Student: How does a binder grip a site where greasy side chains and an exposed strand edge lie among arginines and lysines? The target is a YgjP-like metallopeptidase domain-containing protein from Idiomarina.

Target sequence: MEQATTPLKVNILRKPIKHIYLRLRSADELEVSAPKRCPQRYIDELIAERHDWITQRREQLRDTARSPSVPLLSTERVLLSGRWYVCQACRNAKVAGPEAGSALFNVTVRGDKGLTEQHVERQLRRYLSERITVLLAYWEPLMGVKASCFGIRKMHTRWGTCNTRTEKIWLSFQLVHFPLELLEYVVVHELTHLFERYHNRRFYALMDSFLPNWRSLKQRLNHYEIPDYPSGR

Starting minibinder, 73 residues: MSDFDDDKNTLFSFRIGNTFYSIELSEIYGADKEKVKELIKLMNPDELQQFVSAILEDFDGLEEELDEIIKEL

This is the structural model for those sequences.
Amino acid sequence: MEQATTPLKVNILRKPIKHIYLRLRSADELEVSAPKRCPQRYIDELIAERHDWITQRREQLRDTARSPSVPLLSTERVLLSGRWYVCQACRNAKVAGPEAGSALFNVTVRGDKGLTEQHVERQLRRYLSERITVLLAYWEPLMGVKASCFGIRKMHTRWGTCNTRTEKIWLSFQLVHFPLELLEYVVVHELTHLFERYHNRRFYALMDSFLPNWRSLKQRLNHYEIPDYPSGR
Amino acid sequence: MSDFDDDKNTLFSFRIGNTFYSIELSEIYGADKEKVKELIKLMNPDELQQFVSAILEDFDGLEEELDEIIKEL
């Protein structure tokens, strides 16, 4: 097999970090975050070592209905729970998410600093944490289980994990962009692992019992079409 | 390459009583640890053990930071 390989553009950002991170901005652009003094050869070696992952990720990005090159967050706008909002800096956002009926997403910025993407991400994580907490308060009593803790982290290949020994759940940060019922599906999925570690018949029977439409929700999540940003108002 | 992309703002939520509280990784090893100290004061021994175990399971090298926080109580 051969596909015409558009050259992969590599953009290197040198940051005060300890590790090299690879992120595909598009099918044709690889962003590398690297330590400030990291020799170029280490970056080249990691890219070569991760060649298969990079290739697979590029195909995923091209293969989409997931084709949008539109960023889901910036300092100007964010896709949040399936809807677009305009970001606005404030000193103390009283709530983590948008106020009812508002098209604004208030982002806490301390001091006189300008709004950055890190500020937006931090506010989104707090909002997502609040949504997960509400979902756990509903589902845990109904399912008869109790997660010990949960976390939000960026994940590359999955939406969540459950450690069945410690009963800890991790959720992908990316879930903040999707409608609440898709987040709900993932939460129920990870809570179901507290009964059954593996995706076997018992696991699916439990999912059928707790969330009968889970297969539809899974398909919607995996093939989610990003809505267009509304122009003007 | 890890499947996870943790940074200083990675968020971790845990129970004290029936209420979830959240911290960022940077609050464990940053210069200002007051939030984590106050949360630890609210924990019973079982909650504290759970909190410590959950942090150390996923993050290497925080044993000394957590020990330092707890000793200052």

Tutor: It has to cover nonpolar surface while leaving polar groups with partners or water. At the start, binder L11 and S13 form backbone hydrogen bonds with target I152 and F150, and acidic side chains meet the surrounding positive charges. Every structure and binding effect here is computed, not measured.

Student: Judge the T10V plus A54L variant: does binding drop?

Tutor: No, predicted binding climbs sharply, making this the incumbent, the best design so far. In a binder loop, V10 keeps threonine's contact with target W170 and adds R153. In helix 3, L54 retains the backbone hydrogen bond to target K168 and now rests against C149 and K168. Better nonpolar packing probably helps, though the trial cannot divide the credit.

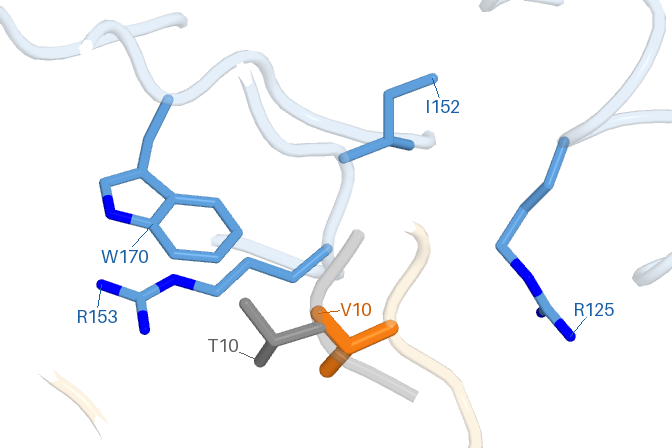
T10V beside target R125, I152, R153 and W170, with the old side chain gray, the new one orange and target residues blue. Each close-up shows one of several predicted models, with close polar atoms joined by dashes; only those that persist from model to model count as bonds in the text.

Student: Is F20Y tolerated without loss of affinity?

Tutor: No, predicted affinity falls. On strand 2, binder F20 lies against target T133, L136 and F150. Tyrosine keeps those contacts and adds a hydrogen bond to target E140, which may not repay the cost of taking its hydroxyl out of water.

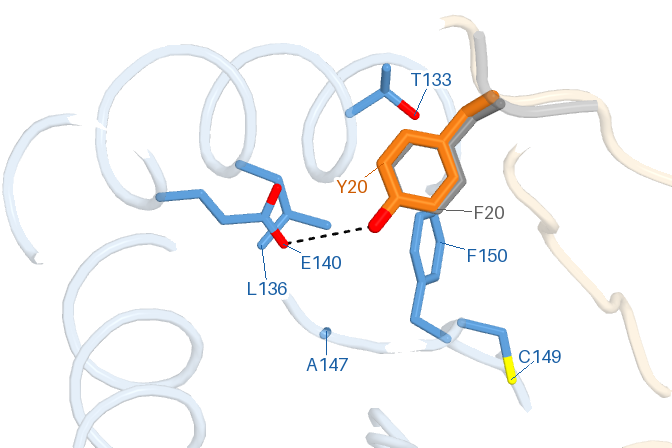
F20Y with target T133, L136, E140 and F150.

Student: Tell me if E27D with M43L compromises binding.

Tutor: Yes, modelled binding suffers. Binder position 27, in helix 1, forms a salt bridge with target R122 using either acid, and loop position 43 has no lasting target contact either way. Elsewhere, binder F20 trades target T133 for C149, but the contacts give no clear cause.

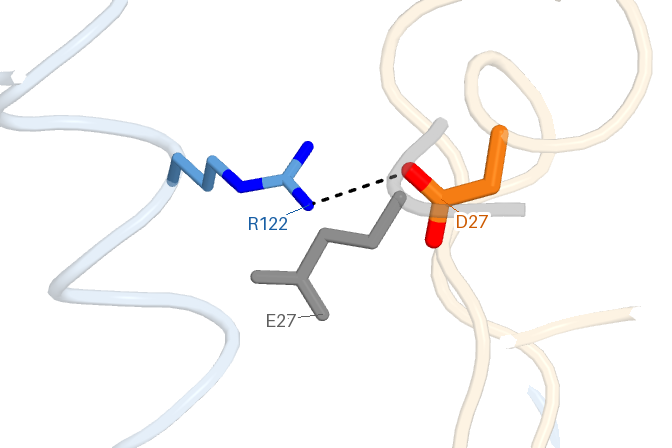
E27D with target R122.

Student: How does N9E with E27D fare against the incumbent?

Tutor: It fares far worse in the prediction. Binder loop residue N9 only grazes the site around target E121 and R153, whereas E9 forms salt bridges with target R23 and R25 in a shifted pose. Binder D27 loses the bridge to target R122. New salt bridges need not mean a better complex, though either replacement could be responsible.

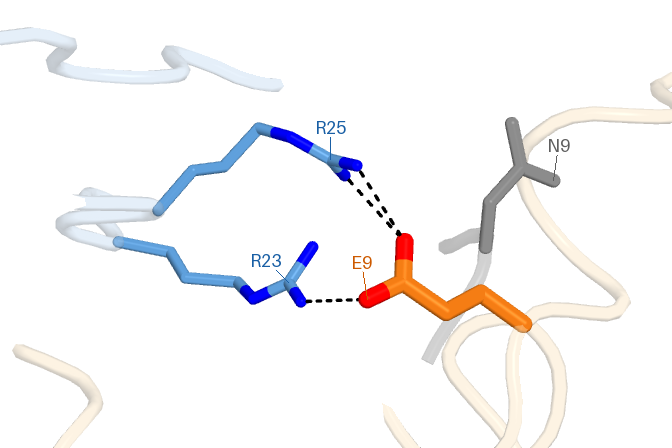
N9E with target R23 and R25, the old binder overlaid on the new pose.

Student: Is binding lower or higher after E65I?

Tutor: Higher, as computed, so E65I joins the incumbent. Neither side chain at this helix 4 position steadily touches the target, although binder F12 moves its contact from target C149 to W170. The benefit may arise within the binder's fold; direct contacts don't explain it.

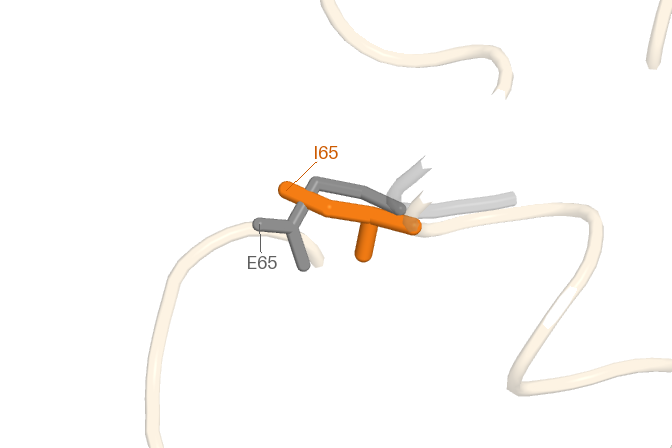
E65I, with no target residue near enough to draw.

Student: Would I regret ordering S13A, E24D and M43L together?

Tutor: Probably; predicted binding gets much worse. On strand 1, A13 keeps serine's backbone pairing and packing with target F150. On strand 2, D24 still lies against target R122 and pairs with R125, while position 43 remains out of contact. Elsewhere, binder F12 loses target W170, E27 loses R122 and E57 loses N163. The shorter acid might strain the fit, but it isn't tested alone.

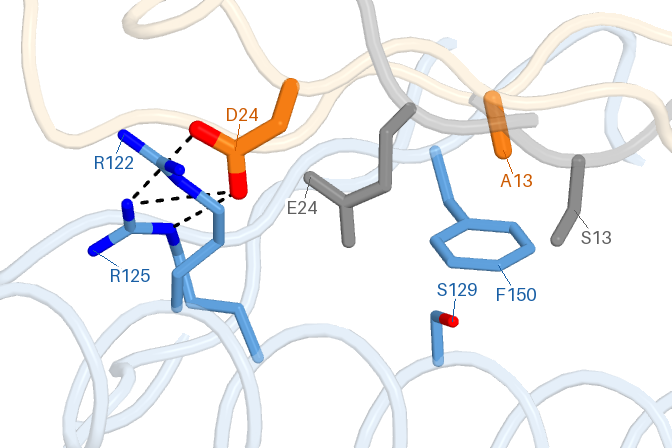
S13A and E24D with target R122, R125, S129 and F150.

Student: Judge F14V: does binding drop?

Tutor: Yes, it is predicted to drop. Both side chains on binder strand 1 merely brush target C149, so the contacts explain little. The large ring may support the binder's own packing behind that strand.

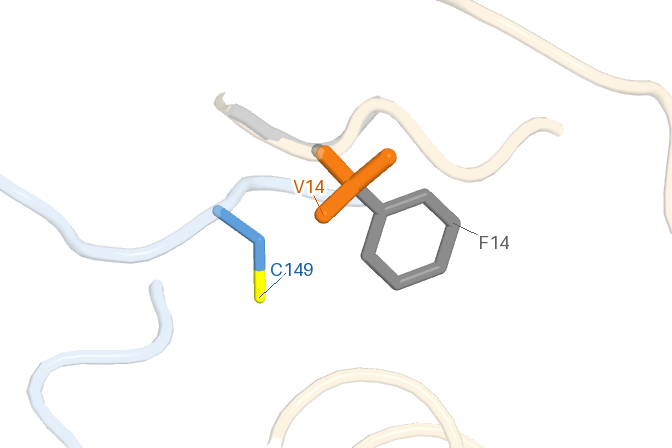
F14V with target C149, the old binder overlaid on the new pose.

Student: Is F20Y with E24D tolerated?

Tutor: No, computed affinity falls steeply. Binder Y20 again keeps its packing and adds the hydrogen bond to target E140. Binder D24 holds its salt bridge with target R125 but no longer lies along R122. Aspartate has one methylene fewer to offer, which may add to the tyrosine's cost.

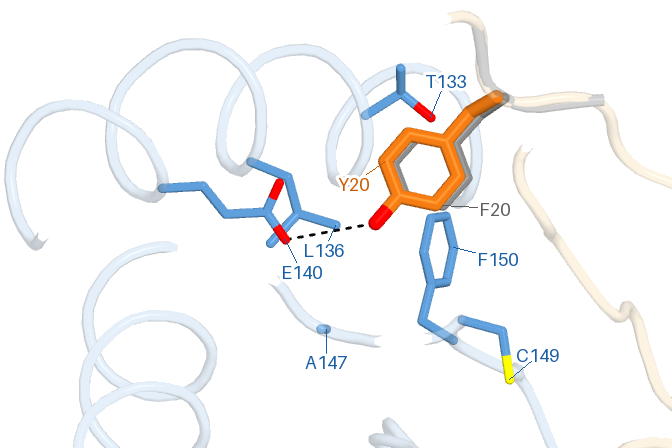
F20Y near target T133, L136, E140 and F150.

Student: Tell me if F20Y with Q50K compromises binding.

Tutor: Yes, binding is expected to weaken. Binder Y20 shows the same packing and added bond to target E140, while position 50, in helix 3, only skims target S148 before and after. The result resembles F20Y alone, so the lysine need not be at fault.

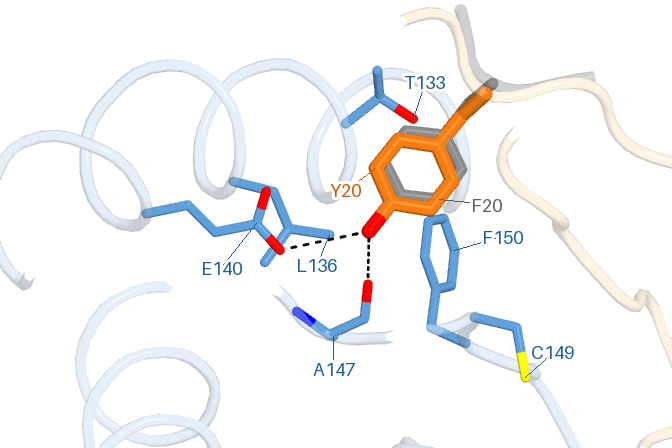
F20Y among target T133, L136, E140 and F150.

Student: Briefly, how do S13A, Q50K and D60P fare together?

Tutor: They fare better in the prediction, and all three enter the incumbent. Binder A13 preserves the contacts with target F150, as backbone pairing needs no hydroxyl. K50 stays marginal at target S148, and position 60 makes no steady target contact as either residue. Proline might stiffen the start of helix 4, but the contacts neither explain the gain nor single out a replacement.

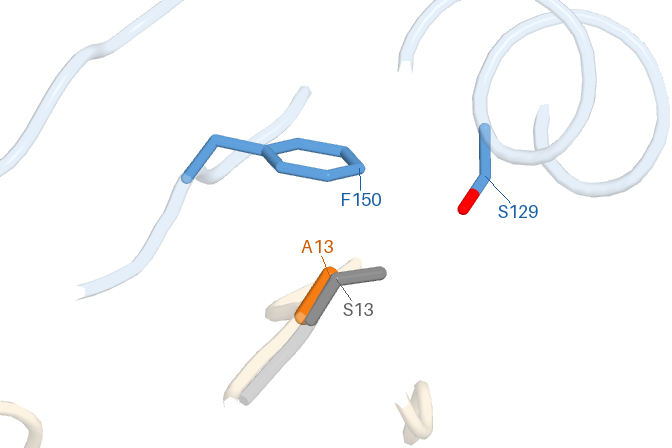
S13A with target S129 and F150.

Student: Is binding lower or higher after D6E with G61E?

Tutor: Neither; predicted binding is essentially the same, and the incumbent stays. Binder loop position 6 and helix 4 position 61 lack steady target contacts before and after, so the glutamates presumably face water.

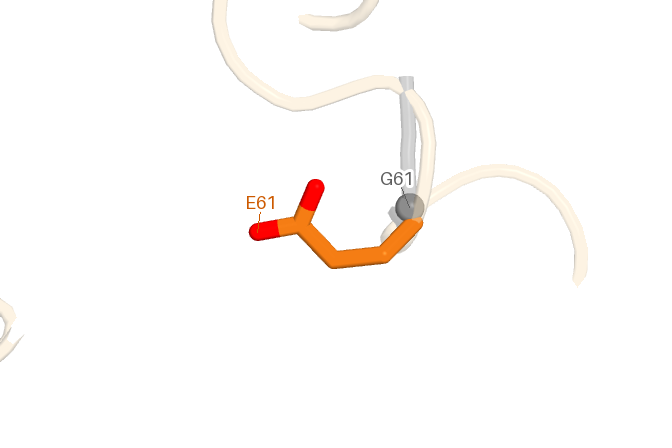
G61E, with no target residue near enough to draw.

Student: Would I regret ordering E27D alone?

Tutor: Probably; modelled binding gets far worse. In this incumbent, binder E27 has no steady target contact, nor does D27, yet the pose shifts. Aspartate suits helices less well than glutamate, so it may unsettle helix 1. That inference fits both earlier losses involving E27D.

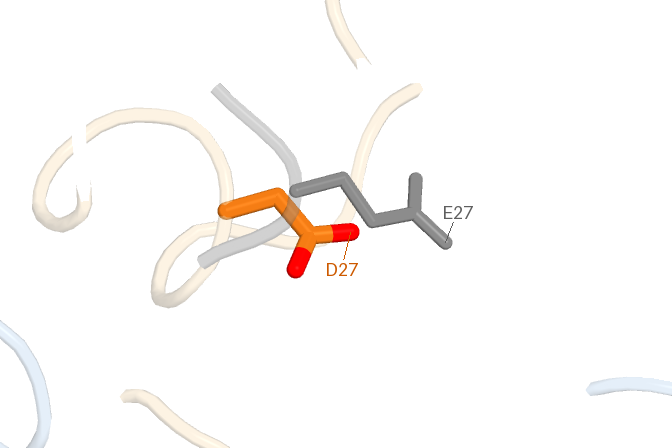
E27D, the old binder overlaid on the new pose, with no target residue near enough to draw.

Student: Judge D5E with E57D: does binding drop?

Tutor: No, it holds about steady as computed, and neither replacement is kept. Binder loop position 5 has no stable target partner either way. In helix 3, D57 gives up the hydrogen bond to target N163 but keeps salt bridges with R165 and K168, suggesting that charge matters more than reach here.

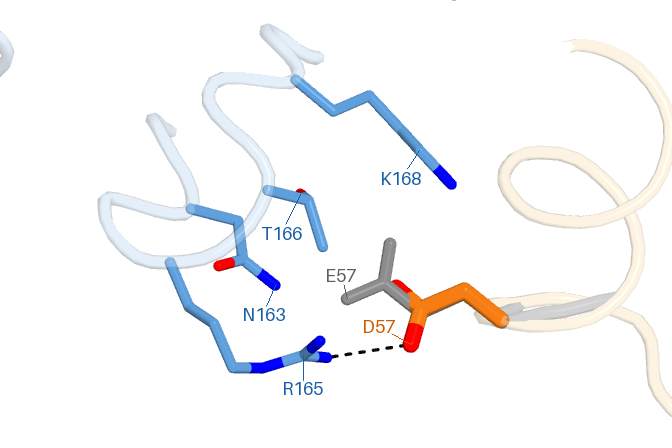
E57D with target N163, R165, T166 and K168, the old binder overlaid on the new pose.

Student: Is F14S tolerated without loss of affinity?

Tutor: No, the predicted loss is large. Binder F14's light touch on target C149 gives way to serine's light touch on H19 as the pose shifts. Binder F20 also loses target T133, and L54 its packing against K168. Together with F14V, this suggests that hydrophobic bulk here holds the binding surface in shape.

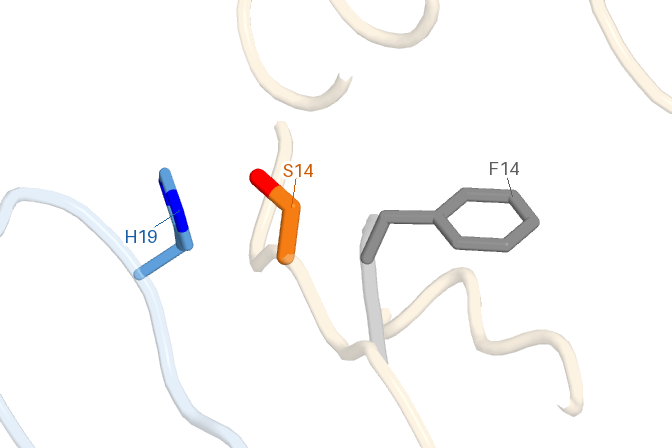
F14S with target H19, the old binder overlaid on the new pose.

Student: Tell me if F20Y, E24D and A31G together compromise binding.

Tutor: No, predicted binding is about intact, though the incumbent stays. Binder Y20 trades packing on target T133 for E140, and hydrogen-bonds to E140 and the A147 backbone, while binder R15 loses its bridge to E140. D24 keeps its contact with target R122 and its salt bridge with R125, but stops packing against the latter. Loop position 31 has no steady target contact either way. Glycine might let the binder accommodate a previously damaging pair, but the incumbent has also changed since that trial.

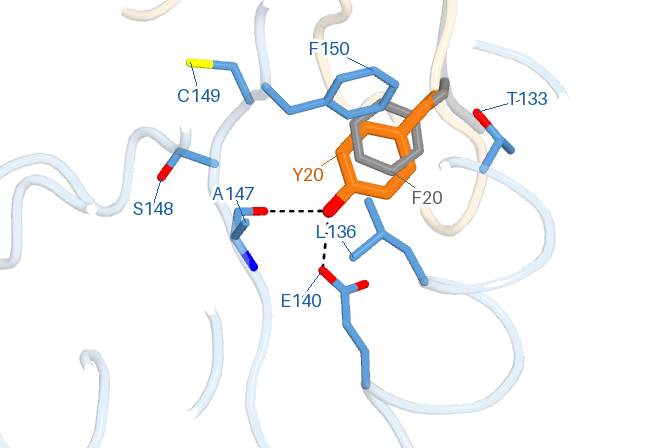
F20Y with target T133, L136, E140, A147 and F150.

Student: Which design is best overall?

Tutor: The one carrying T10V, S13A, Q50K, A54L, D60P and E65I. It is predicted to bind far better than the start, with a confidently modelled interface.

Its sequence: MSDFDDDKNVLFAFRIGNTFYSIELSEIYGADKEKVKELIKLMNPDELQKFVSLILEDFPGLEEILDEIIKEL

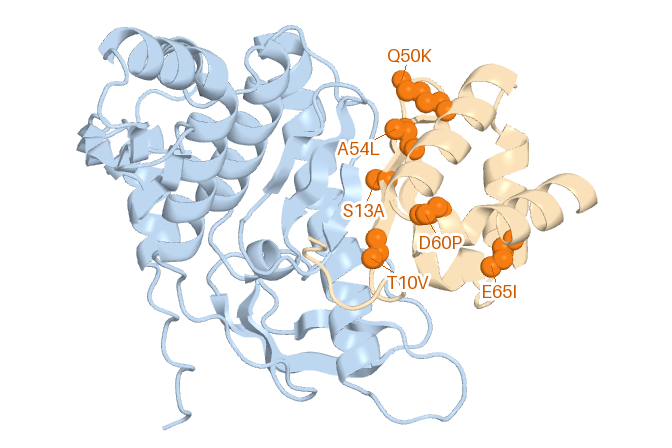
The whole final complex, with the target pale blue, the binder pale orange and side chains that differ from the start as orange spheres.

Student: So what does this target want from a binder?

Tutor: The predictions favor a strand that pairs with target I152 and F150 through binder positions 11 and 13, surrounded by nonpolar side chains: V10 and F59 on target W170, L54 on C149 and K168, and F20 on T133, L136 and F150. Complementary charges border this patch, with binder E24 at target R125, an acid at 57 by R165 and K168, D58 at K168, and R15 at E140.

They also favor binder F14, E27 and I65, despite little direct contact. They argue against shrinking F14, against aspartate at 27, alone or with N9E, and against F20Y or combinations containing E24D, which at best break even.